# Designing a minibinder against a TfoX/Sxy family protein

The target is a TfoX/Sxy family DNA transformation protein from Undibacterium, possibly a single domain of it.

Target sequence: MTHPEKLSGLGPKSLQMLAAIGITSTSAFLAADVYVLYAQLKARFPATSLNMLYAMIGAQENRHWITVKQERRTEILLKLDQMGLAPRK

The starting design is a 79-residue minibinder: SYERRLRLFRYYYRRNPRRTLRVLIDFARRRGDAAAYDFAVDLLRNGGTGYPPETVFAAFFDDDDEEGQRAFIRRLAAA

Folding the sequences together gives this model.
Amino acid sequence: MTHPEKLSGLGPKSLQMLAAIGITSTSAFLAADVYVLYAQLKARFPATSLNMLYAMIGAQENRHWITVKQERRTEILLKLDQMGLAPRK
Amino acid sequence: SYERRLRLFRYYYRRNPRRTLRVLIDFARRRGDAAAYDFAVDLLRNGGTGYPPETVFAAFFDDDDEEGQRAFIRRLAAA
Repeated sequence: MTHPEKLSGLGPKSLQMLAAIGITSTSAFLAADVYVLYAQLKARFPATSLNMLYAMIGAQENRHWITVKQERRTEILLKLDQMGLAPRK
Repeated sequence: SYERRLRLFRYYYRRNPRRTLRVLIDFARRRGDAAAYDFAVDLLRNGGTGYPPETVFAAFFDDDDEEGQRAFIRRLAAA
């Protein structure tokens, strides 16, 4: 397993939020479903931004969250809508 | 429009990138946007940006988020 800092796109604030919902290791994060994590984060922190979801996807795929947002925003919003987690409006 | 607000952002960002990033950090904090907060802090620590202003602005504001874009530009112009 590589170093924890290899989770690009997840800075100190993002990691603090994951720890609050019980994700405290790289292996636990990499094994998780990011959409399930997003739902847990929204329940704990209602102001959780979609940028957090992009960041988690990017960290699992080794891509910067800005690139994930630019290329996959529509796809991701459709999946959230199917799950009832889409942002209002 | 998005293009006008991007032009204003580019103007402020090129003239005073540190101030512009500090305003972005505060805006991200108030919105609870951890990813955007961390990104702006990293840019500030690196003495500027490795990204063009267009990419930075798009990272913080969706093109249909007119209210957020206006609120940010108002704060940037006032600060």

The site on the target includes a loop and helix spanning G11 to M17, a stretch from A47 to A55, and a mostly helical run bearing H64, W65, I66, K69, Q70 and R73.

All structures and outcomes here come from computation, and none has been checked by experiment. Each variant is compared with its parent, the best design so far, and mutations always name binder residues.

## 1. R5F+T55Q

Problem: If I introduce R5F+T55Q, does predicted binding go down?

Solution: No, it goes up, and this variant becomes the parent. In helix 4, T55 only grazes target I66 and Q70, whereas the longer glutamine hydrogen-bonds to Q70. Position 5, in helix 1, has no lasting target contact either way. The new bond may help, but neither mutation is tested alone.

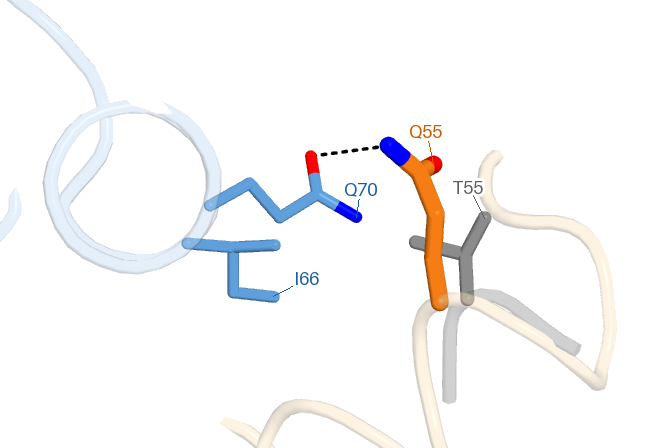
T55Q beside target I66 and Q70, with the old side chain gray, the new one orange and target residues blue. In every panel, a dashed line is a polar contact in that particular model; the discussion ignores those that don't recur across predictions.

## 2. A34T+A71E

Problem: How would you characterise the impact of A34T+A71E on the bound state?

Solution: The modelled bound state is destabilised, so the parent stays. In helix 3, T34 still rests against target K13 and adds a hydrogen bond to S14. However, binder Y37 leaves K13, and binder D38 loses its packing against G11 and its bond to the K13 backbone. Position 71, in helix 5, remains out of contact. The branched threonine may be displacing its neighbours.

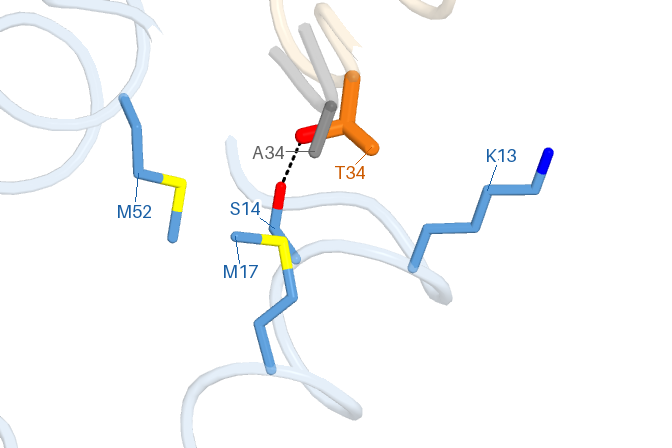
A34T with target K13, S14, M17 and M52.

## 3. R18E+Q55D

Problem: Would R18E+Q55D help or hurt the interaction with the target?

Solution: Neither, really, by prediction, and the parent is kept. Position 18, in helix 2, engages nothing on the target. The shorter D55 gives up the hydrogen bond to target Q70, which suggests that this bond is dispensable.

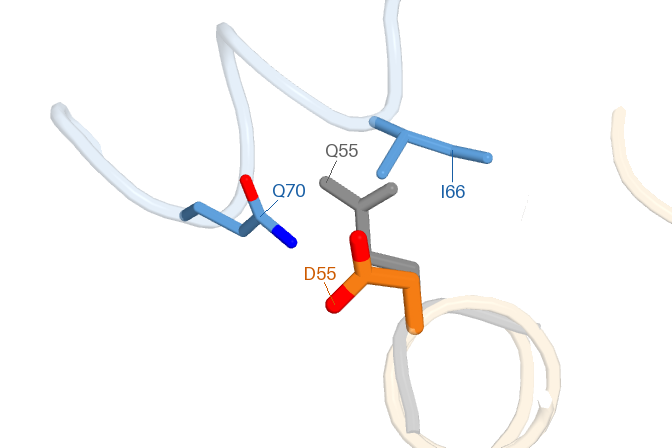
Q55D with target I66 and Q70.

## 4. D38S+D62T

Problem: So if I introduce D38S+D62T, does computed binding go down?

Solution: Yes, it drops steeply. In the parent, D38 of helix 3 hydrogen-bonds to the target backbone at G11, K13 and S14, a natural role for a carboxylate at the start of a helix. The binder's loop residue D62 forms salt bridges with target K69 and R73. The variant removes both charges and cannot be placed reliably; either loss could be responsible.

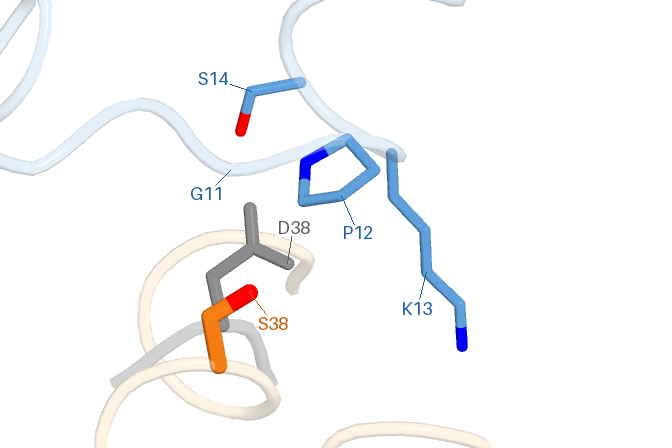
D38S with target G11, P12, K13 and S14.

## 5. A36L+D38P

Problem: What does A36L+D38P do to the bound state?

Solution: It is predicted to be greatly destabilised. A36, in helix 3, only brushes target N51 and W65, while D38 holds the target backbone. No dependable complex emerges for the variant. Proline lacks the carboxylate and tends to distort helices, a plausible cause, though the bulkier leucine may contribute.

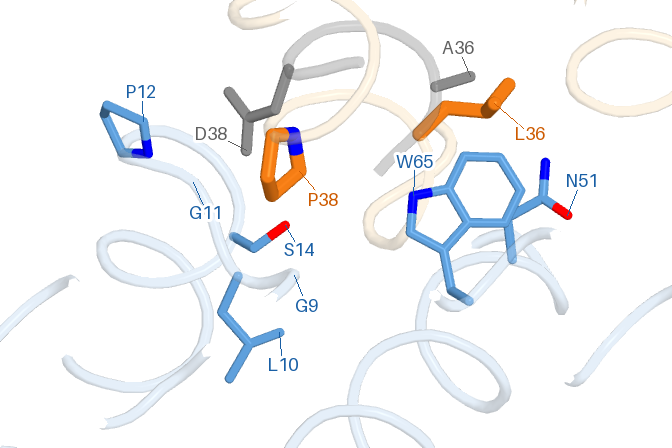
A36L+D38P laid onto the parent's pose, with target G9, L10, G11, P12, S14, N51 and W65.

## 6. Y37M+F39Y

Problem: Would Y37M+F39Y help or hurt?

Solution: Hurt, and badly, in the prediction. In the parent's helix 3, Y37 lies against target K13, and F39 against H64, W65 and I66. The variant's placement is uncertain. An added hydroxyl may suit that largely hydrophobic patch poorly, but the methionine could also be at fault.

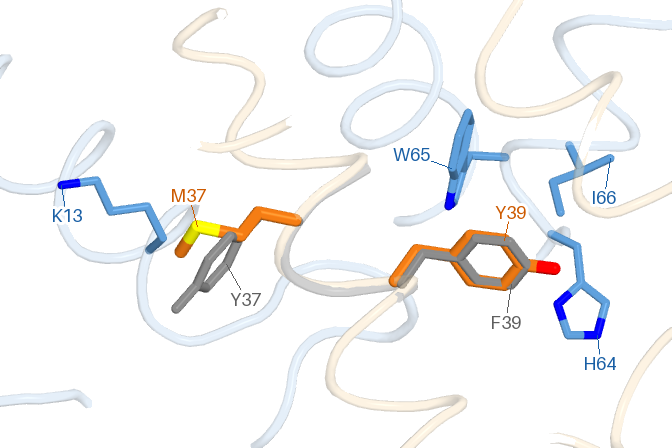
Y37M+F39Y with target K13, H64, W65 and I66.

## 7. R29E+Y51E

Problem: If I introduce R29E+Y51E, is binding expected to go down?

Solution: Yes, it drops. E29, in helix 2, makes a new salt bridge with target K13, and binder D62 gains packing against R73. Meanwhile, loop position 51 loses its light touch on target H64 and I66, and binder Q55 loses its bond to Q70. Since that bond seemed dispensable earlier, the missing aromatic ring may matter more.

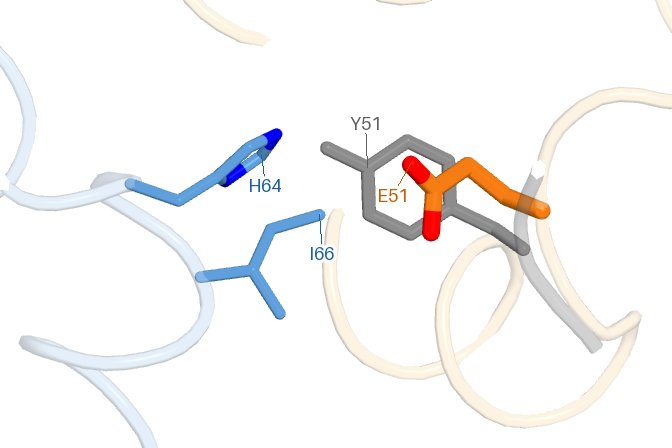
Y51E with target H64 and I66.

## 8. D38P+Q55V

Problem: How does the bound state respond to D38P+Q55V?

Solution: The computed bound state is severely destabilised, with no trustworthy arrangement. The side chains that bonded to the target's G11 to S14 segment and to Q70 are both gone. Position 55 has already tolerated aspartate, whereas every replacement of D38 accompanies a large loss, so suspicion falls on D38P.

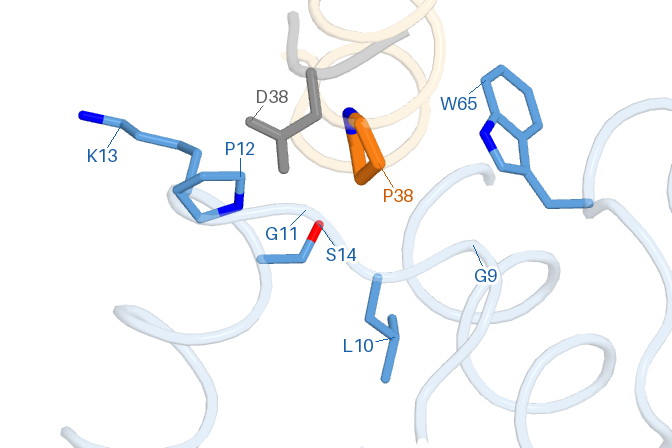
D38P laid onto the parent's pose, with target G9, L10, G11, P12, K13, S14 and W65.

## 9. F39H+Q55M

Problem: Does F39H+Q55M help or hurt the predicted interaction?

Solution: It hurts greatly, and the binder has no clear position on the target. Methionine cannot reproduce glutamine's bond to target Q70. Histidine keeps a ring at 39 but is smaller and more polar than phenylalanine, probably a poorer partner for target W65 and I66.

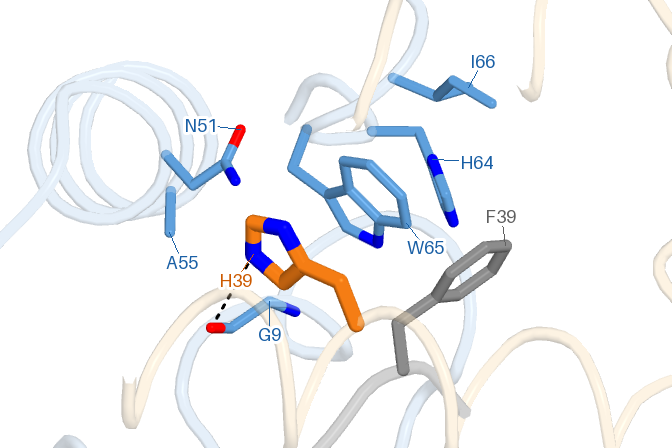
F39H with target G9, N51, A55, H64, W65 and I66.

## 10. A59K+D64E

Problem: Suppose I introduce A59K+D64E. Does modelled binding go down?

Solution: Yes, sharply. A59, in helix 4, nestles against target W65 and I66 while its backbone hydrogen-bonds to N51 and K69. The binder's loop residue D64 merely skims target R73. The variant gives no reliable structure to inspect, but a long, positive lysine may fit badly so close to target K69.

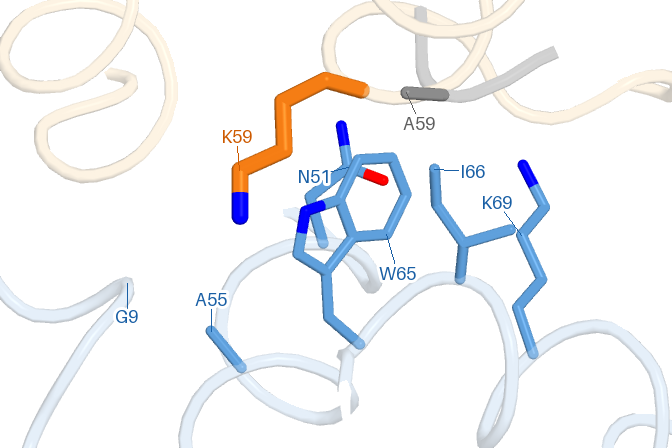
A59K with target G9, N51, A55, W65, I66 and K69.

## 11. A34V

Problem: How would you characterise the impact of A34V on the bound state?

Solution: It is predicted to be destabilised. Valine touches target S14 and M17 as well as K13, yet binder Y37 and D38 lose the same contacts as with threonine. This mutation stands alone, strengthening the inference that a branched side chain here unseats its neighbours.

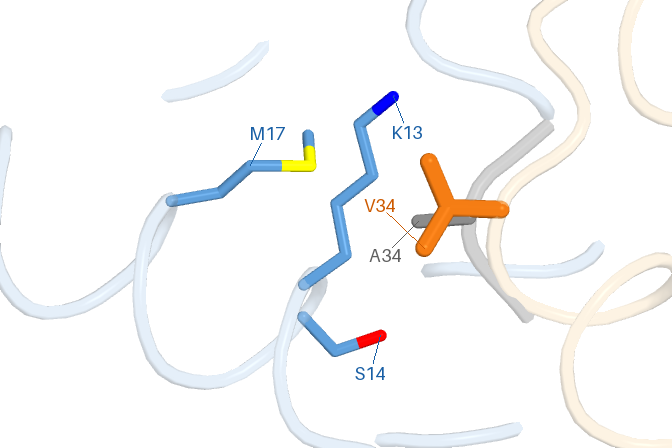
A34V with target K13, S14 and M17.

## 12. Y37E

Problem: Would Y37E help or hurt the interaction?

Solution: Help, according to the prediction, and Y37E joins R5F+T55Q in the parent. Glutamate lies against target K13 just as tyrosine does. No salt bridge appears, so the contacts do not explain the gain, though general attraction between opposite charges might.

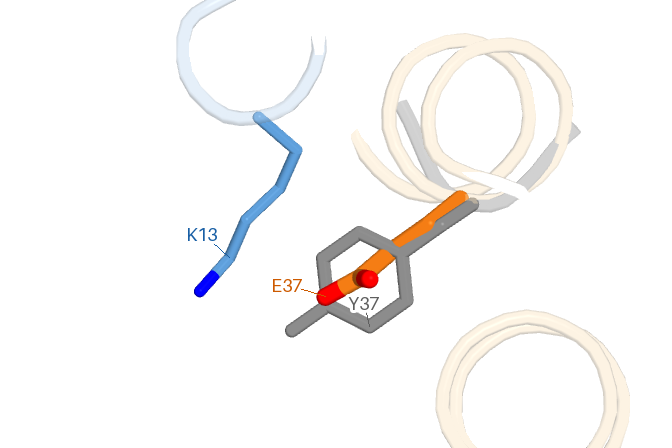
Y37E with target K13.

## 13. D33P

Problem: So if I introduce D33P, does predicted binding go down?

Solution: Yes, it drops a long way. D33, in the loop before helix 3, packs against and hydrogen-bonds to target S49 and N51. With proline, no convincing complex is found. Lost polar bonds, a constrained loop or both could explain this.

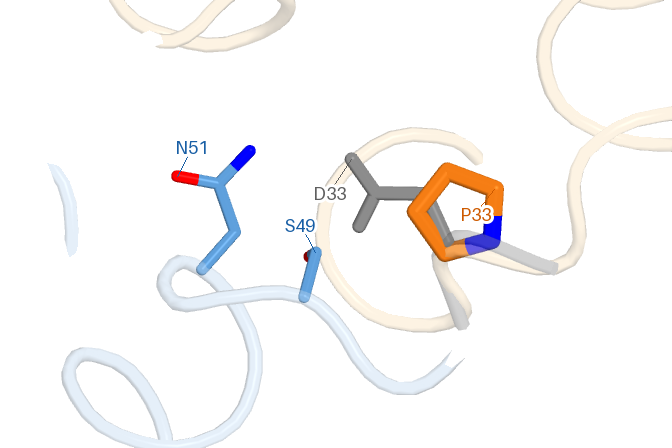
D33P with target S49 and N51.

## 14. A36I+F39S

Problem: What becomes of the bound state with A36I+F39S?

Solution: It is strongly destabilised in the model. S39 touches and hydrogen-bonds to target W65 but no longer covers H64 and I66. Binder I36 now meets target N51, and binder F60 meets W65, while D33 loses its packing against S49 and N51 and its bond to N51. The new contacts apparently cannot make up for a missing ring and a disturbed loop.

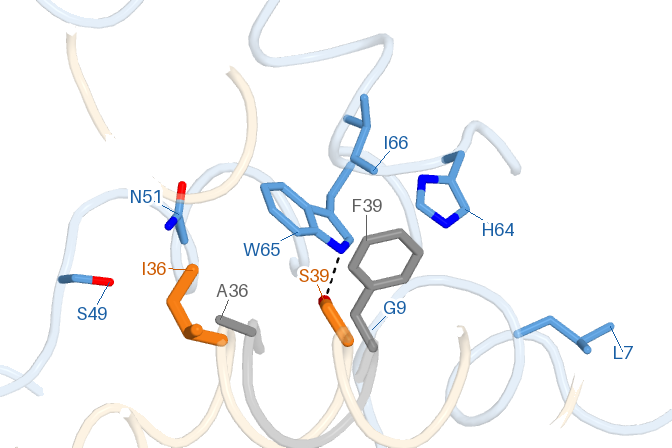
A36I+F39S with target L7, G9, S49, N51, H64, W65 and I66.

## 15. G32Q+N46R

Problem: Would G32Q+N46R help or hurt?

Solution: It is predicted to help, and both mutations enter the parent. Loop residue G32 hardly reaches target A47, whereas glutamine settles against it. Position 46, in helix 3, makes no persistent target contact before or after. The added packing is a plausible reason, though the mutations are not separated.

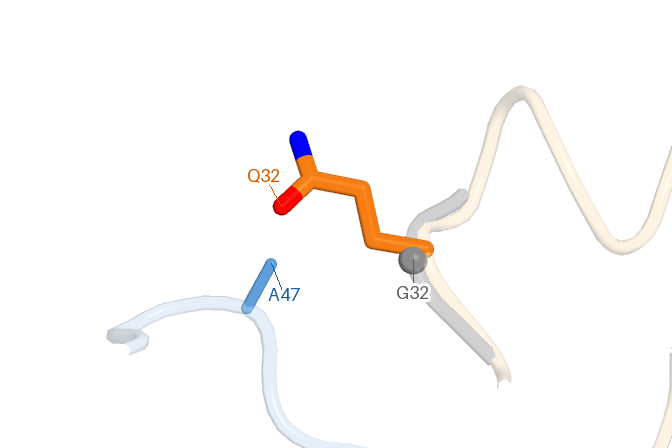
G32Q with target A47.

## 16. E37L

Problem: If I introduce E37L, does computed binding go down?

Solution: Yes, it drops heavily. Leucine still touches target K13, but binder A34 loses target M17, and binder D38 loses both its packing and its backbone bond with K13. Since glutamate also beats tyrosine here, negative charge may help seat helix 3 beside this lysine.

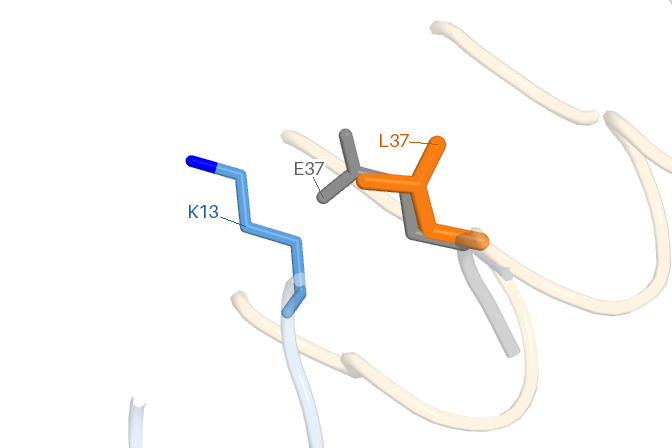
E37L with target K13.

## What the target wants

The best design carries R5F+G32Q+Y37E+N46R+T55Q. It is predicted to bind far better than the start, with a confidently modelled interface.

Final sequence: SYERFLRLFRYYYRRNPRRTLRVLIDFARRRQDAAAEDFAVDLLRRGGTGYPPEQVFAAFFDDDDEEGQRAFIRRLAAA

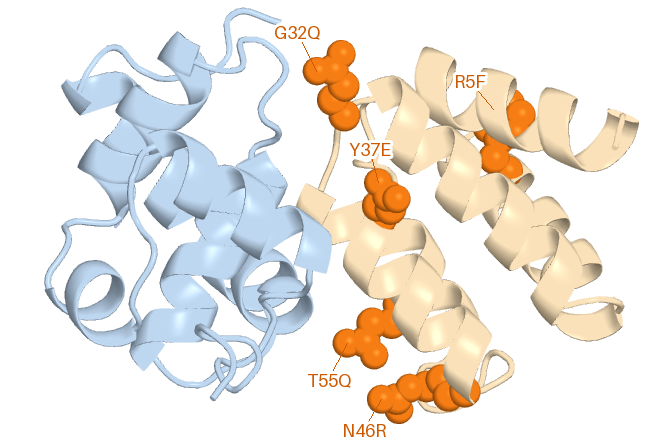
The final complex, with the target pale blue, the binder pale orange and side chains that differ from the start as orange spheres.

The predictions favor acidic binder residues at the polar parts of the site: D33 at target S49 and N51, E37 beside K13, D38 at the backbone of G11, K13 and S14, and D62 at K69 and R73. Single mutations support D33 and E37, while the case for D38 and especially D62 rests on paired changes.

Around target W65 and I66, they favor nonpolar packing from binder F39 and a small A59, again judged from paired changes. Binder A35, never varied, also lies against W65, while Y51 and Q55 end up against I66. Alanine is preferred at binder position 34, and glutamine at 32 appears to suit target A47.

They disfavor proline at 33 or 38, branching at 34, leucine at 37, more polar residues at 39 and lysine at 59. A new contact can accompany weaker predicted binding when others are lost, so judge each mutation by what happens across the whole interface.